# Fitting a minibinder to the helical face of S23 ribosomal protein

The surface this binder covers on S23 ribosomal protein from Hyphomicrobiales is built from parts of the chain that lie far apart in sequence. A stretch near the N terminus, a loop with its flanking helices, and the C-terminal helix come together in a patch of phenylalanines and leucines mixed with arginines and aspartates. An 80-residue minibinder lies across it, making most of its contacts through its second helix.

The target sequence: MRDYRDLIVWQEAMDIAEEIYVLTRAFPREELYGITSQMRRCAVSIPANIAEGFGRAQRRTFIQFLRIAQGSLKELETHTMLCIRIGLLSQEQAAKLEPNYTKLGKRLVSFVRSLDQDGARA

The starting binder: NVADGLSEADKEALRKQLQQDLIDIRGKRANAQAKLAAVKAMGPGEISPEDKKIKIYHLQDEILFSEAEEGNTEANLRQV

All the structures and outcomes here are predicted by a model, and none comes from an experiment. Each candidate makes one swap in the running best and is compared with it, beginning with the starting binder in that role.

## Beside the target's Arg59

With E69A, predicted affinity for the target is similar to that of the running best. The binder's Glu69, on the second helix, lies against the target's Arg59 and forms a salt bridge with it. Alanine gives up that pairing and only grazes the target's Ala57. Nearby, the binder's Glu62 also loses its bridge to Arg59, but its Lys28 no longer sits close to that like charge, and its Phe65 gains contact with the target's Leu115. These changes may roughly cancel. The swap is not kept.

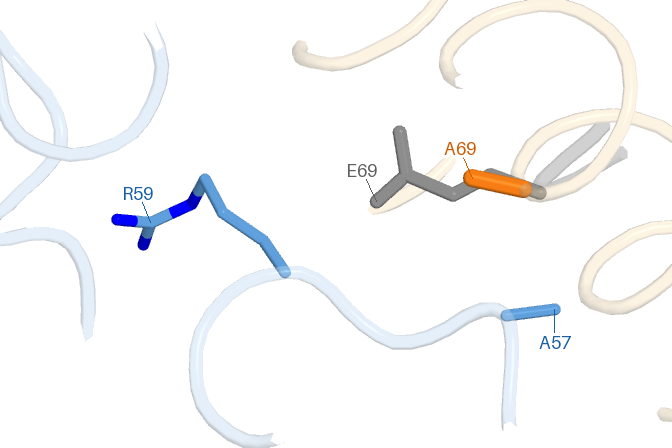
E69A beside the target's Ala57 and Arg59, with the old side chain in gray, the new one in orange and target residues in blue. Only one of the repeated predictions is pictured each time, with dashes for its possible hydrogen bonds; the text follows the consensus of the predictions, so the two can differ.

Putting E69I on the binder decreases predicted affinity relative to the running best. Isoleucine makes only glancing contact with the target's Ala57 and Arg59, and the salt bridges from binder positions 62 and 69 disappear again. Their loss cannot be the whole explanation, because alanine loses them too. One difference is that the binder's Lys28 now stays near the positive Arg59. A branched, greasy side chain with little to rest on may also be a liability. Glu69 stays.

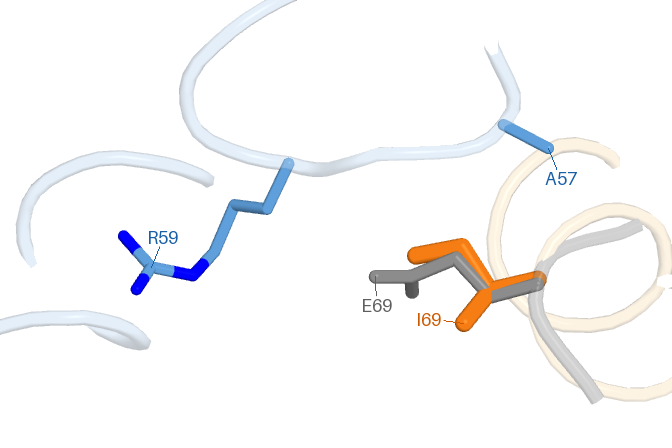
E69I, shown with the target's Ala57 and Arg59.

## Along the target's N terminus

Predicted binding for D61S is severely compromised. The binder's Asp61 nestles against the target's Leu7, Ile8 and Phe111 and hydrogen bonds to the backbone of Ile8 and Val9. Backbone NH groups near the start of a helix often lack partners, and a carboxylate suits them well. With serine, the model cannot place the binder with any confidence, so there are no new contacts to read. A shorter, neutral side chain probably cannot supply the same bonds.

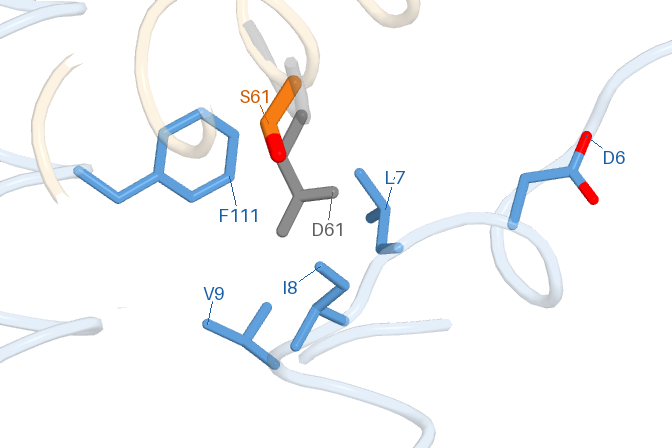
D61S among the target's Asp6, Leu7, Ile8, Val9 and Phe111.

For L64G, computed affinity is far lower than for the running best. The binder's Leu64, about a helical turn along from Asp61, rests against the target's Arg2, Asp6, Leu7 and Phe54. The glycine candidate yields no reliable bound arrangement. Glycine removes the whole side chain and also tends to loosen helices, and either effect could contribute. The starting binder remains the running best.

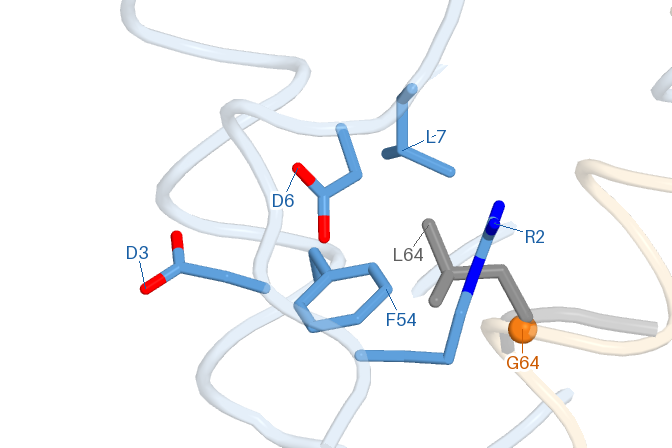
L64G with the target's Arg2, Asp3, Asp6, Leu7 and Phe54.

## Facing the C-terminal helix

The swap K28W greatly increases predicted affinity over the running best. Lys28, on the binder's first helix, touches the target's Asp118 but holds its positive charge close to the target's Arg59. Tryptophan lies against Arg59, Asp118 and Gly119 on the target and hydrogen bonds to the Asp118 backbone. The likely benefit is that it removes a repulsion while offering a broad ring, a good partner for the flat end of an arginine.

The neighbors adjust as well. The binder's His58 takes over from its Glu62 in hydrogen bonding to the target's Ser114, Glu62 loses its bridge to the target's Arg59, and the binder's Phe65 reaches the target's Leu115. K28W is carried forward.

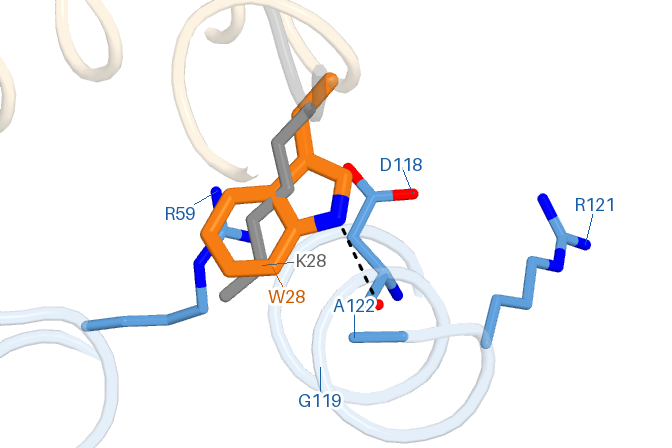
K28W near the target's Arg59, Asp118, Gly119, Arg121 and Ala122.

Modelled binding for I54D is improved. In the running best, Ile54 on the binder's second helix merely brushes the target's Arg107, whereas aspartate forms a salt bridge with it. Trading an underused hydrophobic group for a complementary charge plausibly explains the gain. Meanwhile, the binder's Trp28 picks up the target's Leu115 and shifts its hydrogen bond from the backbone of the target's Asp118 to the side chain, and the binder's His58 loses contact with the target's Phe111. The running best now carries K28W/I54D.

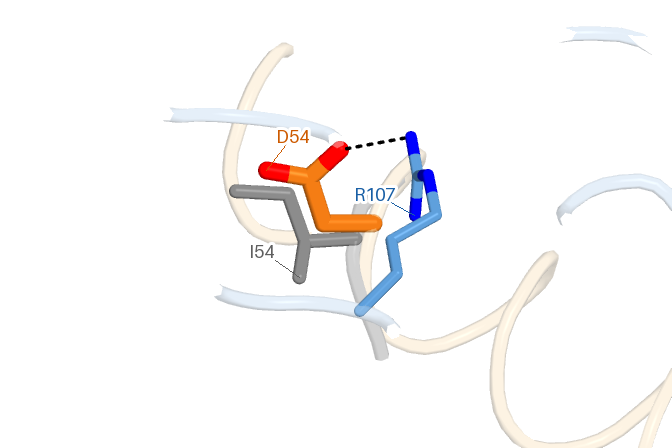
I54D opposite the target's Arg107.

## Around the rim

With D10Q, expected affinity is similar to that of the running best. Position 10 sits on the binder's first helix, where neither aspartate nor glutamine makes lasting contact with the target. The binder's Trp28 gains the target's Gly119 while losing Leu115 and the hydrogen bond to Asp118, with no evident net effect. Asp10 is retained.

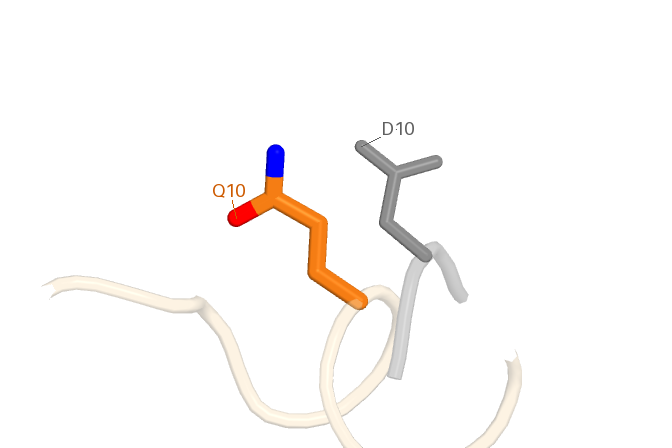
D10Q on the binder, with no target residue near enough to be drawn.

Making E67I on the binder leaves predicted affinity matched to the running best. In this design, Glu67 on the second helix only skims the target's Arg2, and isoleucine finds no stable partner, so there seems to be little to lose. The binder's Trp28 also lets go of the target's Asp118 without a clear penalty. The swap is set aside.

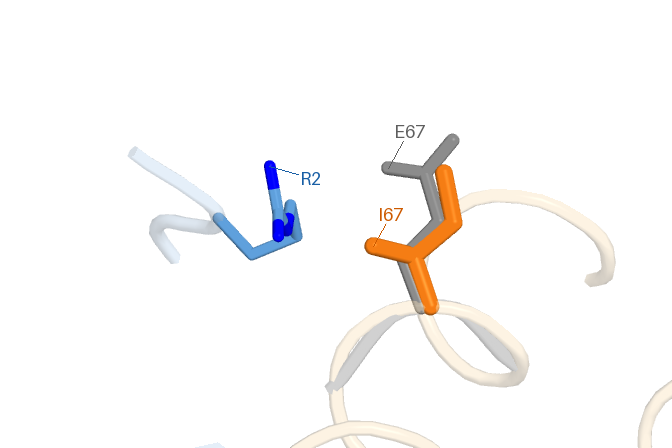
E67I next to the target's Arg2.

## Across the second helix

For F65N, predicted binding is badly compromised. The binder's Phe65 sits among the target's Phe54, Ala57, Gln58, Arg59, Phe62 and Leu115, spanning the loop region and the C-terminal helix. With asparagine there, the model finds no convincing way to seat the binder. A small polar amide is presumably a poor substitute for an aromatic ring in such a hydrophobic hollow. Phe65 stays.

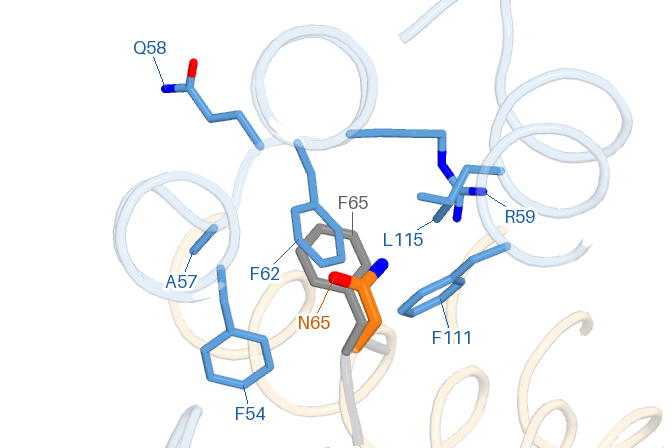
F65N laid onto the earlier design's pose, with the target's Phe54, Ala57, Gln58, Arg59, Phe62, Phe111 and Leu115.

Y57F gives a computed affinity close to that of the running best. The binder's Tyr57 leans on the target's Ile8 and Arg107, and phenylalanine does the same, while the binder's His58 regains contact with the target's Phe111. Since the side chains differ only by a hydroxyl, that group appears to add little. The running best keeps its tyrosine.

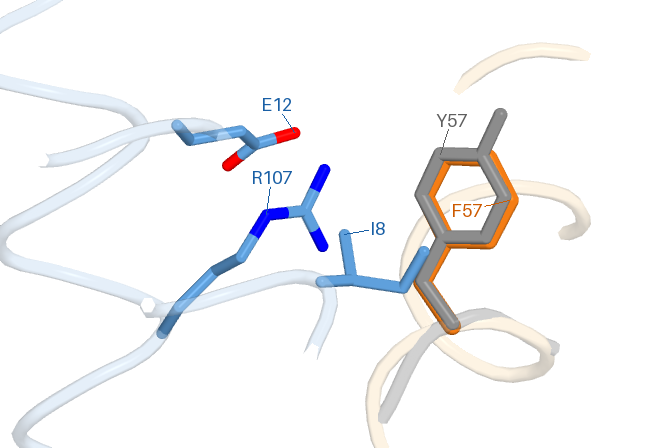
Y57F with the target's Ile8, Glu12 and Arg107.

With Y57W on the binder, predicted affinity again matches the running best. The larger ring keeps contact with the target's Ile8 but loses Arg107. The binder's His58 touches the target's Phe111, and its Trp28 rearranges around the target's Asp118. Position 57 seems to accept a range of aromatic rings without rewarding extra size, and the swap is not adopted.

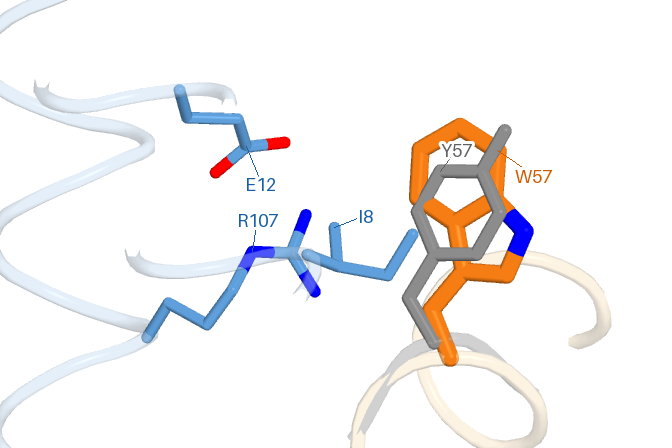
Y57W with the target's Ile8, Glu12 and Arg107.

Expected binding for N72I is essentially unaltered. The binder's Asn72, toward the far end of the second helix, touches Ala57 in the target's loop and hydrogen bonds to its backbone. Isoleucine preserves the contact without the bond, and the binder's Trp28 loses its contact with the target's Leu115 and its hydrogen bond to Asp118. A bond at the edge of an interface may be worth little because water can stand in for it. Asn72 remains.

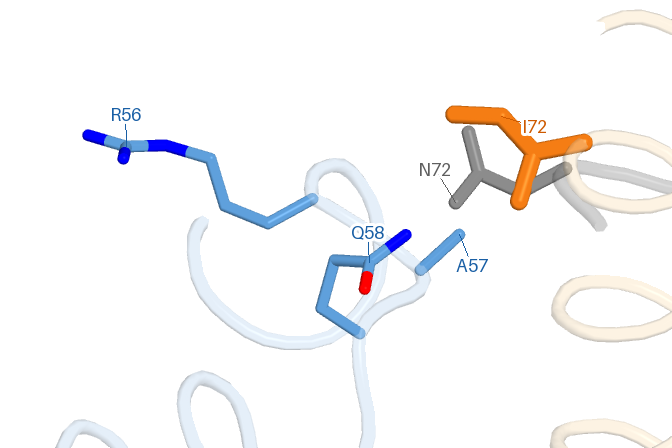
N72I beside the target's Arg56, Ala57 and Gln58.

With D61Q, predicted affinity is far lower than for the running best. Glutamine still touches the target's Leu7 and Phe111 and bonds to the Ile8 backbone, but it loses aspartate's bond to the Val9 backbone and its snug fit against Ile8. Elsewhere, the binder's His58 loses its bond to the target's Ser114, its Trp28 shifts, and its Lys35 gains a salt bridge to the target's Asp118.

Serine and glutamine can both form hydrogen bonds, yet neither substitutes well here. That suggests the site depends on aspartate's particular reach, its negative charge, or both. Asp61 stays.

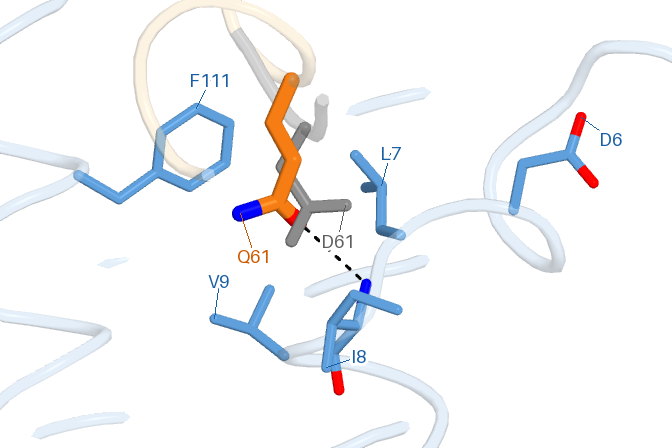
D61Q among the target's Asp6, Leu7, Ile8, Val9 and Phe111.

The swap E62Y increases modelled affinity relative to the running best. In that design, the binder's Glu62 touches and hydrogen bonds to the target's Ser114, but its charge lies close to the similarly negative Asp118. Tyrosine settles against the target's Phe111, Ser114 and Leu115 and hydrogen bonds to Arg59 and Asp118. The binder's Trp28 gains the target's Gly119 while giving up Leu115 and its own bond to Asp118.

Tyrosine probably suits this mixed surface because its ring covers hydrophobic residues while its neutral hydroxyl can pair with either charge. The running best becomes K28W/I54D/E62Y.

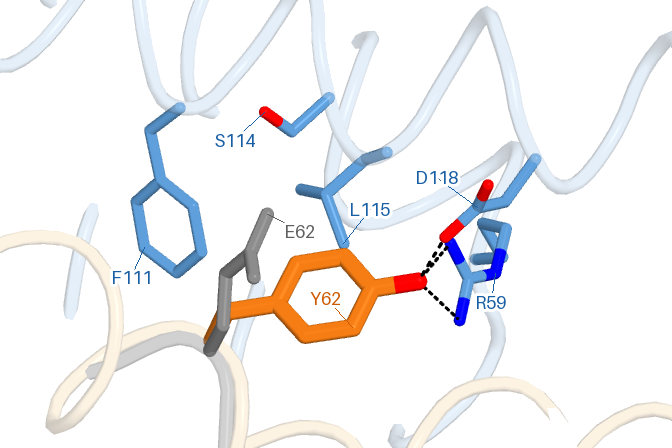
E62Y with the target's Arg59, Phe111, Ser114, Leu115 and Asp118.

## Next to the target's Arg2 and Ala57

Predicted binding for E67I, now made alongside the binder's Tyr62, is about unchanged. This time the binder's Glu67 starts with a salt bridge to the target's Arg2. Isoleucine makes no persistent contact, the binder's Leu64 also loses touch with Arg2, and its Asn72 gains a bond to the backbone of the target's Ala57. An arginine so near the end of a chain may be too mobile to make the bridge worth much. Glu67 is kept.

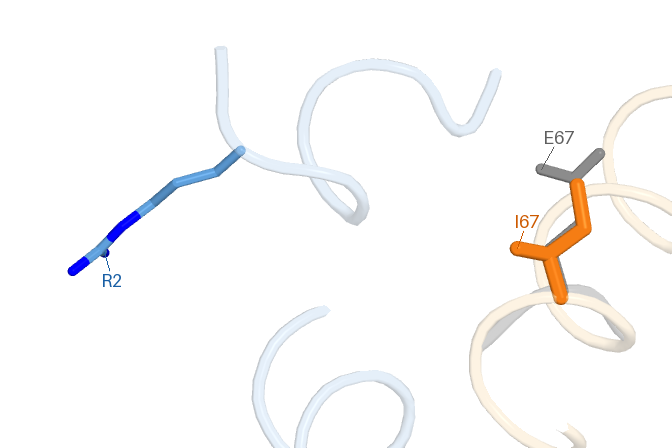
E67I and the target's Arg2.

For N72H, computed affinity is similar to that of the running best. Like asparagine, histidine rests on the target's Ala57, and it adds a hydrogen bond to the target's Gln58. Together with N72I, this suggests that neither losing nor adding a hydrogen bond counts for much at this position. The swap is not carried forward.

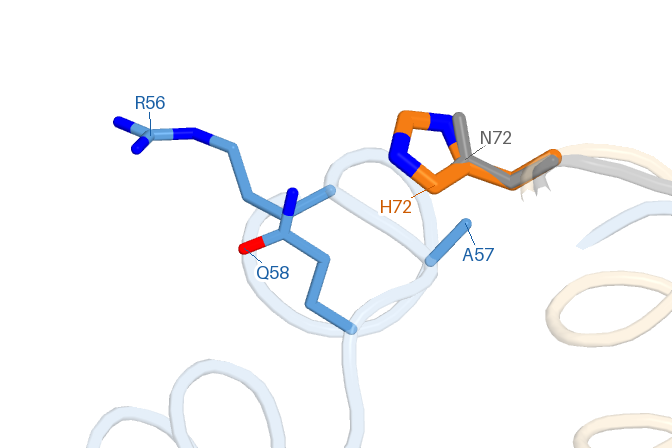
N72H beside the target's Arg56, Ala57 and Gln58.

## The whole interface

The best design overall is K28W/I54D/E62Y. Its predicted binding is far better than that of the starting binder, and its interface is modelled with confidence.

Its sequence: NVADGLSEADKEALRKQLQQDLIDIRGWRANAQAKLAAVKAMGPGEISPEDKKDKIYHLQDYILFSEAEEGNTEANLRQV

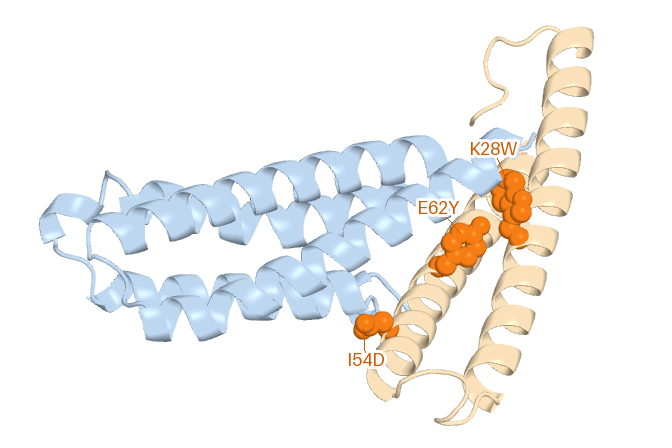
The whole final complex, with the target in pale blue, the binder in pale orange and the side chains that differ from the start as orange spheres.

The predictions favor a binder anchored by Asp61, Leu64 and Phe65: a short carboxylate for the backbone of the target's Ile8 and Val9, a hydrophobic side chain against its Leu7 and Phe54, and an aromatic ring among its Phe54, Phe62 and Leu115. Around that core, they favor neutral aromatics that can hydrogen bond, with tryptophan at binder position 28 and tyrosine at 62, where the target presents the opposite charges of Arg59 and Asp118. At binder position 54, they prefer an aspartate paired with the target's Arg107.

There is more freedom at binder position 57, where phenylalanine, tyrosine and tryptophan fare alike, and positions 10, 67 and 72 tolerate the swaps tried. On the binder, the predictions argue against serine or glutamine at 61, glycine at 64, asparagine at 65 and isoleucine at 69, and against charges at 28 or 62 that sit next to a like charge on the target.